Redesigning a nanobody against a MepB family protein

The target, a bacterial MepB family protein: MKSANTSTNVNILPNELKTVKELIYDNHGFDLTNLKFSTESLEYGACSFELNNKKIQYRVAKITPLKSGHFVTIWQRNKDGITEPFHISDDLDFIIIAAKRENNFGQFIFPKFVLAEKGIITNNNKEGKRGIRVYPPWDTVASKQAEKTQTWQTKYFFTIDDGNSSNKDLIRRLLF

The starting nanobody, numbered sequentially rather than by an antibody scheme: EVQLVESGGGLVQAGGSLRLSCVASGITVSTAVLAWYRQPPGNERDWVATISRSRIVYADSVKGRFTVSRDNAKNTLYLQMNSLEPEDTATYYCWDFYRDIWGQGTLVTVSS

Here is the predicted structure of the unmutated complex.
């Protein structure tokens, strides 16, 4: 007996991601498979996996002491071992960024095309970014730049206790 | 001080029942996201069940046999374990999602 064990080896998931899988992904019928940890950026929880065949790059954003919002690195290494932003042509569908502060938790689920439109991943000759700030709804932001960023980002934001109807519909539209 | 303390473990015969408690300090159990995990001897920690404000979810291996509940007045999380099997032998831990803290665990031994 043998092959069924690969799909159920969730014990290696970071506890935070495991909890989200249990409460959100499984509850909405998404099967988390093909988990691979990054050898780098471990402090940002860097890993990749699939949700029902959608390719995911996963990160956990961190609060920094001197700035509002949560910072996260979102880079990869090319064939030469040099860091670079993700590219529109990469084999990925979404970047998921988790954020937590006190009793607040949620995930941004950013489609690749949105990231390209916002200049976050490389598209044509416009180089993307290796790190960004995300602004969950619970953050108070003080600049017009941050307000504008928060406004578009929160359209893709989900909470762990949002109830079943609105959270369910949005997740289904974003992942299917 | 923020703390989770498990109790109620012990030796029990297969088919028996046991209730574990996890008493919280500095965490309000009614609004927390809390989980039970277990670590069989010589193995990794396995997820057992999670409770949020709106949901309770169970691992397939314990569904129908284990029940999570809480007593908000005592600020305590419970795990009622019925129809125990030798495979349920483990140290049981409670875990707080938001603070990423664990209790020290309580040992459950199920003999055949």

All structures and binding outcomes here are computed, reflecting a model's judgment of each predicted interface rather than any measurement.

The first trial combines R55Q, W95R and F97R. The binder's Arg55, in CDR2, hydrogen-bonds to target Asn27. In CDR3, Trp95 rests on target Asn15, and Phe97 on Glu16, Thr19, Phe105 and Ile160. The calculation disfavors the variant, so the starting sequence remains the working design. No reliable pose emerges. Replacing aromatic rings with charged chains may spoil the packing, but no single swap can be blamed.

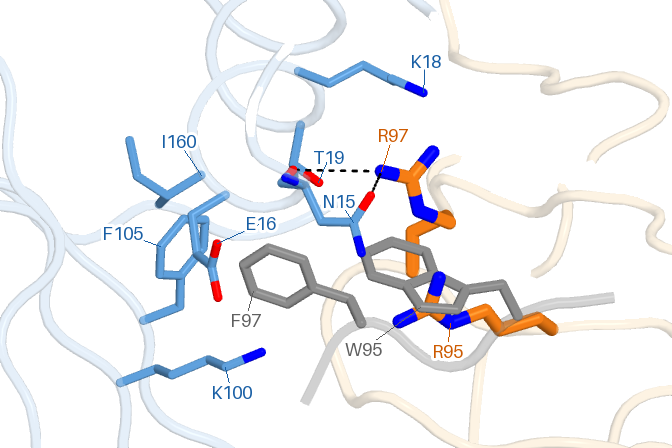
F97R and W95R near target Asn15, Thr19 and Phe105, with old side chains gray, new ones orange and target residues blue. Here and below, any dashes link polar atoms that lie close in one sampled model; some don't hold up in repeat predictions, and the text doesn't count them.

Y98T replaces a CDR3 tyrosine that lies across target Lys100 and Glu102 through Phe105. The result is a predicted gain, and Thr98 joins the working design. It packs on Lys100 and hydrogen-bonds to the Glu102 backbone. Binder Phe97 leaves Ile160, but Thr28 and Thr31 now bond to target Asn103, and Arg53 packs on Asp161. The smaller residue may let the neighboring loops settle closer.

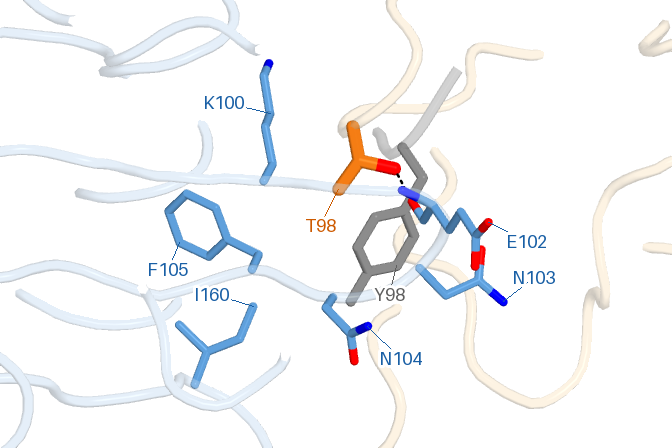
Y98T beside target Lys100 and Glu102 through Phe105.

V33L lengthens a CDR1 residue that only grazes target Thr19, Leu23 and Ile160. By the model, this variant is far less likely to bind, and Val33 stays. With no dependable pose, the cause is unclear, though leucine may fit poorly among these particular binder neighbors.

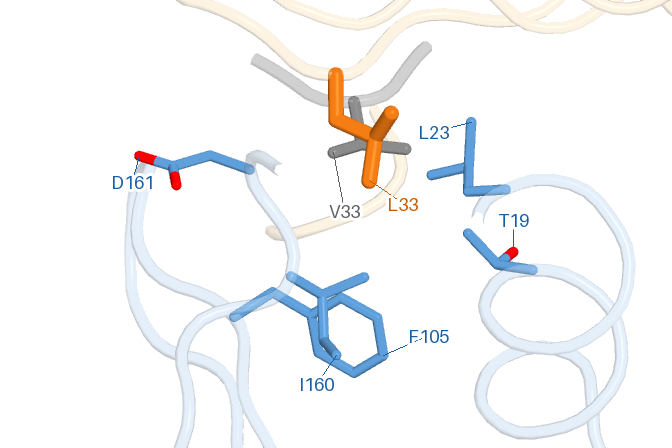
V33L near target Thr19, Leu23 and Ile160.

Next comes R53Y in CDR2, where arginine packs on target Asp161 and bonds to it through the backbone. The predicted loss is large, and the swap is dropped. The model cannot place the variant with confidence. A flexible, positive side chain probably suits this acidic spot better than a neutral ring.

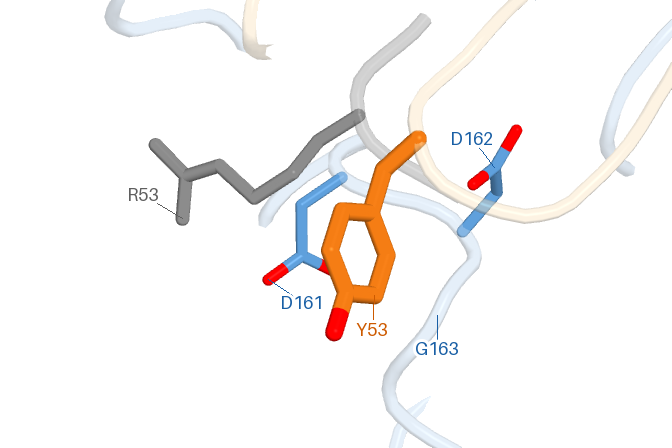
R53Y near target Asp161, Asp162 and Gly163.

T98V exchanges a hydroxyl for a methyl group on the threonine that touches target Lys100 and bonds to the Glu102 backbone. The calculation strongly disfavors it, leaving Thr98 in place. No convincing pose is found. Since the two residues are similar in shape, a side chain this small probably needs the hydrogen bond to hold it here.

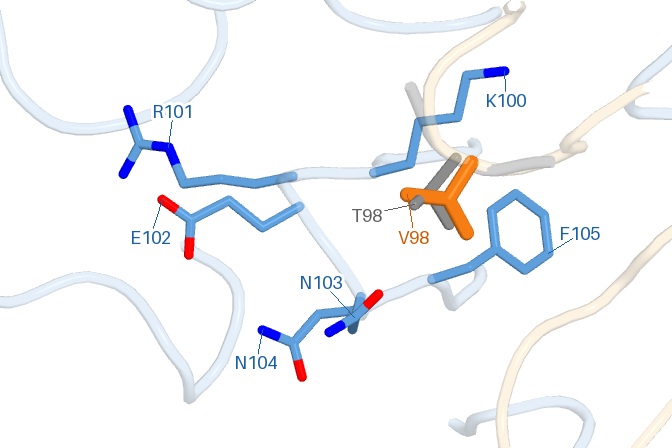
T98V beside target Lys100 and Glu102.

T31L alters the CDR1 threonine that hydrogen-bonds to target Asn103. Predicted binding is essentially unchanged, and the working design keeps threonine. Leucine packs against Asn103 instead, while binder Thr28 loses its backbone bond to that residue. The new packing seems roughly to repay the lost polar contacts.

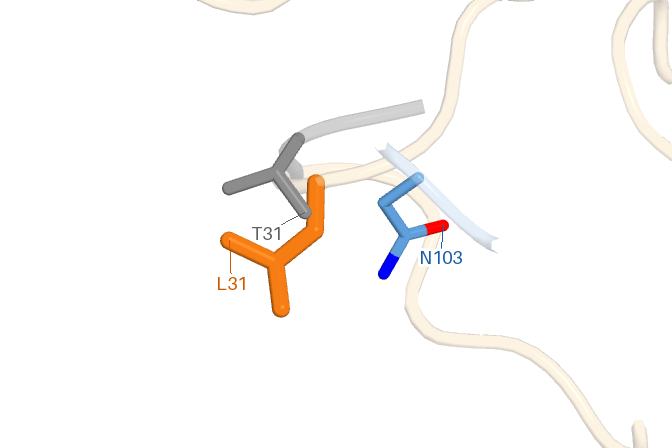
T31L next to target Asn103.

V57A trims a CDR2 valine that sits against Glu22 and Leu23 on a target helix. The variant is far more likely to bind, by the model, and becomes the working design. Alanine touches the same residues, and binder Phe97 gives up its backbone bond to target Lys100. These contacts do not explain the gain, but a smaller side chain may ease a tight fit against the helix.

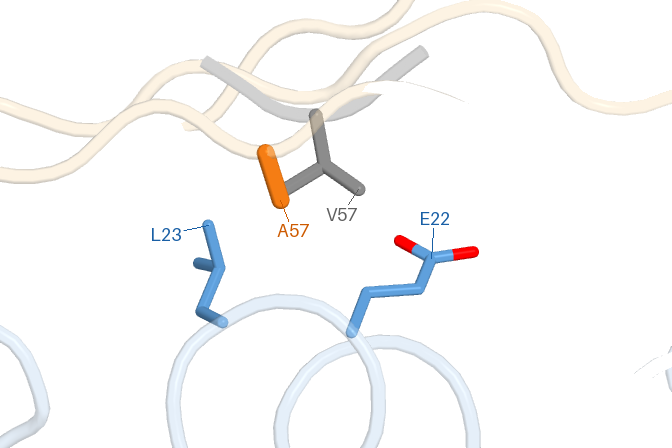
V57A facing target Glu22 and Leu23.

R55L, F97I and T98A are tried together. Binder Arg55 now lies along target Leu23, Ile24 and Ile160, bonding to the Ile160 backbone. Phe97 touches Asn15, Glu16, Thr19, Lys100 and Phe105, while Thr98 touches Lys100 and bonds to Glu102. A large predicted loss follows, and none is kept. Leu55 reaches only Leu23, Ile97 leaves Asn15, and Ala98 makes only glancing contact. Binder Tyr37 also loses a hydrogen bond to target Lys18. The shorter side chains probably leave the interface underfilled, though their separate effects are unknown.

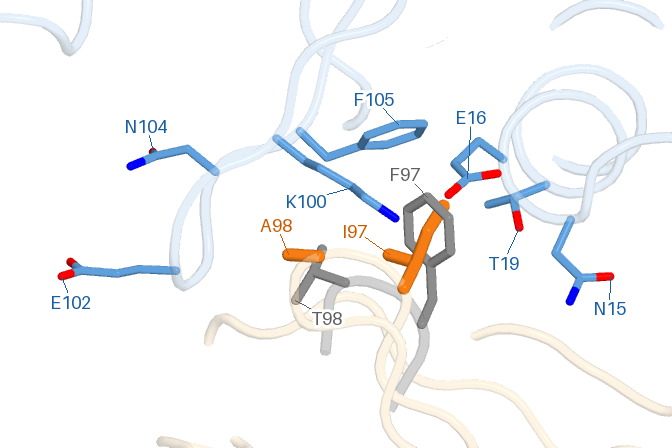
F97I and T98A near target Asn15, Thr19, Lys100 and Phe105.

Another trial joins A32K, R55T and A57S. Binder Ala32 just brushes target Asn103, Arg55 spans Leu23, Ile24 and Ile160, and Ala57 meets Glu22 and Leu23. This set is heavily disfavored by the calculation and is discarded. It yields no trustworthy pose. Short polar residues may serve the hydrophobic patch around Leu23 poorly, but the added lysine could also be responsible.

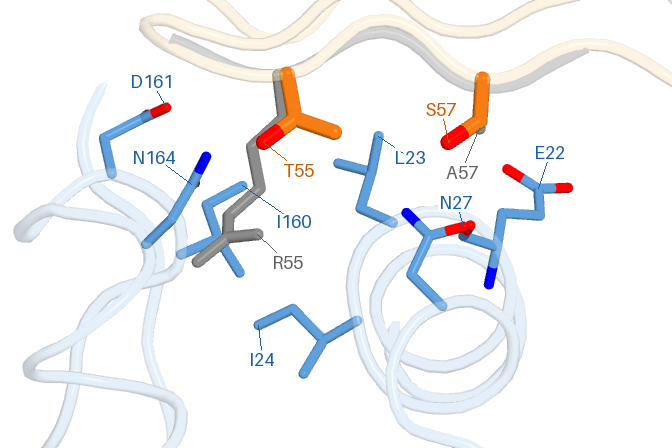
R55T and A57S, overlaid on the working design's pose, near target Glu22, Leu23, Ile24 and Ile160.

T31L and V33L now return alongside T98F. Binder Thr31 bonds to target Asn103, Val33 skims Thr19 and Ile160, and Thr98 contacts Lys100 and the Glu102 backbone. The calculation favors the combination, and all three enter the working design. Leu31 packs on Asn103, Leu33 on Thr19, and Phe98 across Lys100 and Glu102 through Phe105. Broader packing plausibly outweighs the lost hydrogen bonds, although no swap can be credited alone. V33L gave a large predicted loss earlier, so its effect appears to depend on the other changes, possibly including Ala57.

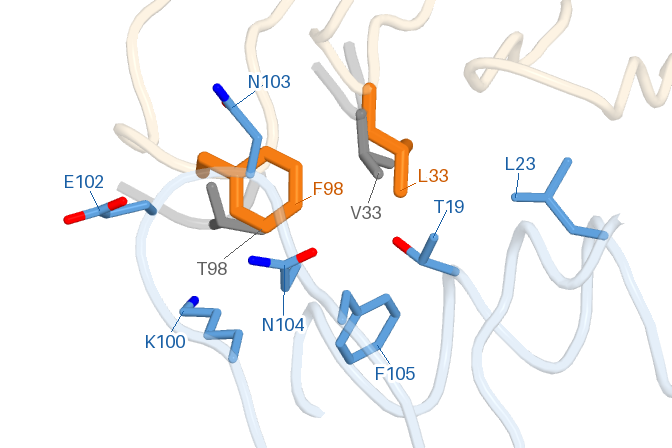
T98F and V33L near target Thr19, Lys100, Asn103 and Phe105.

S52G removes a CDR2 hydroxyl that hydrogen-bonds to target Asp161. The model rates the variant less likely to bind, so Ser52 stays. Glycine hardly reaches Asp161, and other binder contacts slip, including those of Thr50 with target Glu22 and Arg55 with Ile160. Serine probably helps hold the whole loop in position.

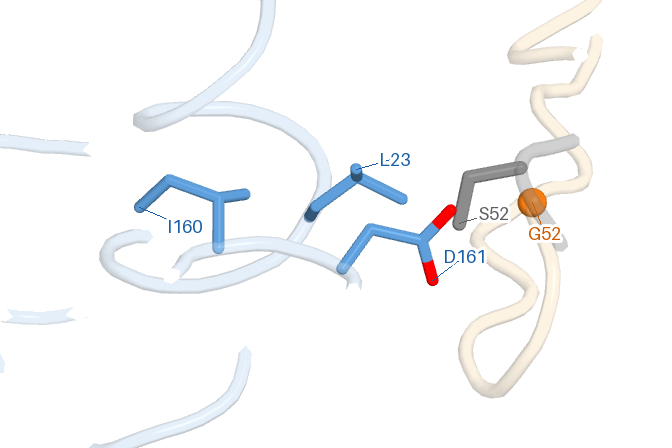
S52G near target Asp161, Ile160 and Leu23.

L33D, I56D and R99Y come as a group. Binder Leu33 rests on target Thr19, while Ile56 lightly touches Leu23 and Asn27, and Arg99 grazes Asn103. The outcome is a steep predicted loss, and the working design stands. No pose is reliable. Added negative charge may be unwelcome near the target's Glu22 and Asp161, but the swaps cannot be separated.

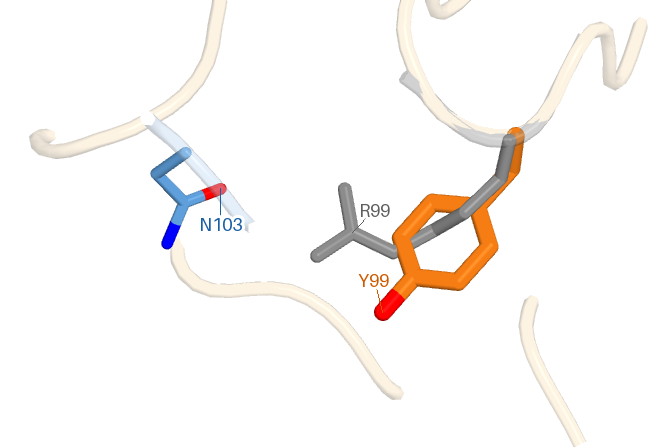
R99Y, overlaid on the working design's pose, near target Asn103.

R53G deletes the binder side chain that now forms a salt bridge with target Asp161, as well as packing on it. This brings a predicted loss, and arginine is retained. Glycine has no lasting target contact, and binder Ser52 and Ser54 lose their bonds to Asp161, with Ser54 turning to Asp162. Together with R53Y, this suggests that arginine anchors the loop on Asp161.

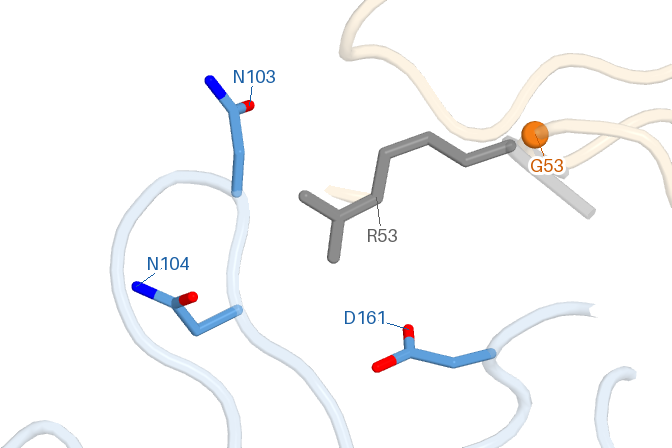
R53G near target Asp161, Asn103 and Asn104.

A57K puts a long, charged side chain where alanine packs on target Leu23. By the model, binding becomes much less likely, so Ala57 remains. Lysine packs on Glu22 and hydrogen-bonds to Asn27 but leaves Leu23. As with valine, extra bulk probably hinders a close approach to the helix.

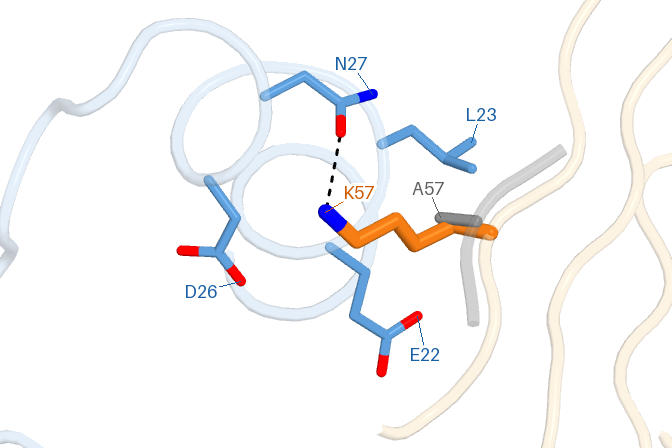
A57K near target Glu22, Leu23 and Asn27.

L34G changes a CDR1 residue with no persistent target contact. The calculation is indifferent, and Leu34 is kept. Glycine also stays clear of the target, while small shifts elsewhere, such as binder Ala32 replacing Leu31 against target Asn103, seem to cancel. This says little about whether the nanobody would fold as well without the leucine.

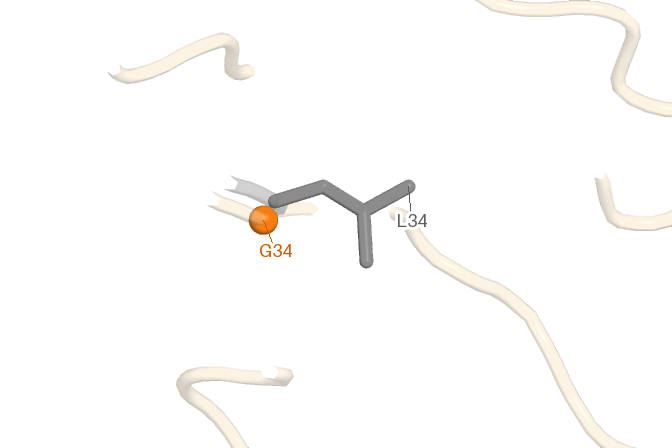
L34G, with no target residue close enough to be drawn.

S54D replaces a CDR2 serine that packs on target Asp161 and bonds to it through both side chain and backbone. There is no clear predicted gain or loss, and serine stays. Aspartate keeps the packing and backbone bond and adds hydrogen bonds to the backbone of target Asp162 and Gly163. These may offset the repulsion from nearby Asp161.

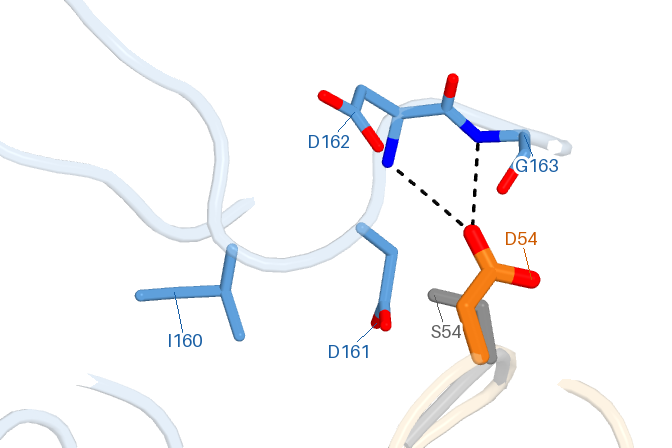
S54D beside target Asp161, Asp162 and Gly163.

S52K places a positive charge where the binder's serine hydrogen-bonds to target Asp161. The calculation sharply disfavors the swap, and it is set aside. Lysine does form a salt bridge with Asp161, but binder Arg53 loses its backbone bond to that residue and Ser54 loses its hydrogen bonds too. The long side chain probably displaces a network that serine fits into neatly.

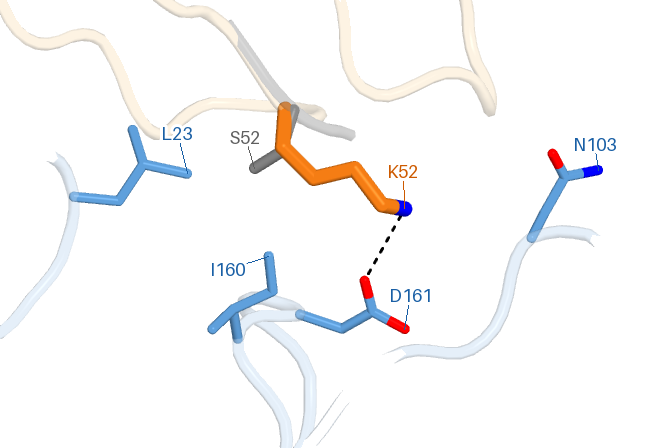
S52K near target Asp161, Asn103 and Ile160.

The best design overall differs from the start by T31L, V33L, V57A and Y98F. It has a confidently modelled interface and is far more likely to bind, by the model.

Its sequence: EVQLVESGGGLVQAGGSLRLSCVASGITVSLALLAWYRQPPGNERDWVATISRSRIAYADSVKGRFTVSRDNAKNTLYLQMNSLEPEDTATYYCWDFFRDIWGQGTLVTVSS

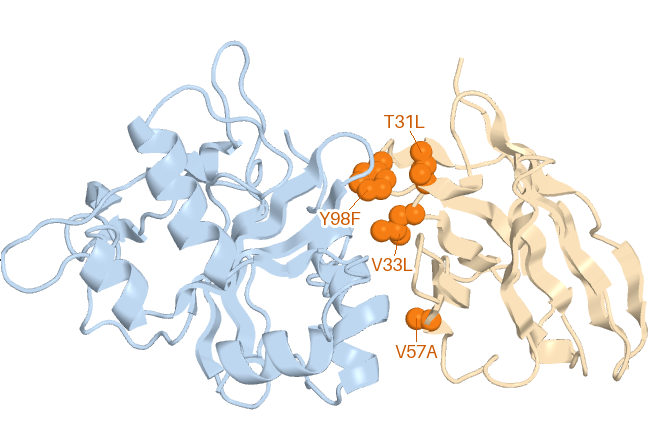
The whole final complex, with the target pale blue, the binder pale orange and the side chains that differ from the start as orange spheres.

On this target, the predictions favor a close fit against the helix carrying Thr19, Glu22 and Leu23. Small alanine is preferred at binder position 57, and valine or lysine is best avoided there. Binder Tyr37 hydrogen-bonds to target Lys18, and Trp47 and Thr50 to Glu22, though these positions were never varied. Around target Asp161, the predictions favor a small hydrogen-bonding residue at binder position 52 and arginine at 53, while 54 accepts serine or aspartate. Glycine at 52 or 53, lysine at 52 and tyrosine at 53 are all disfavored.

The favored design also keeps long Arg55 across target Leu23, Ile24 and Ile160, and aromatic Trp95 and Phe97 against the patch from Asn15 to Phe105, although these were only changed in groups. Against the target's Lys100 to Phe105 stretch, binder position 98 does well with hydrogen-bonding threonine or, alongside Leu31 and Leu33, with broadly packing phenylalanine. Valine offers neither and is disfavored. Position 31 tolerates polar or hydrophobic contact with target Asn103, whereas leucine at 33 is supported only in combination. Throughout, the predictions warn against adding a charge or a new contact at the expense of the surrounding fit.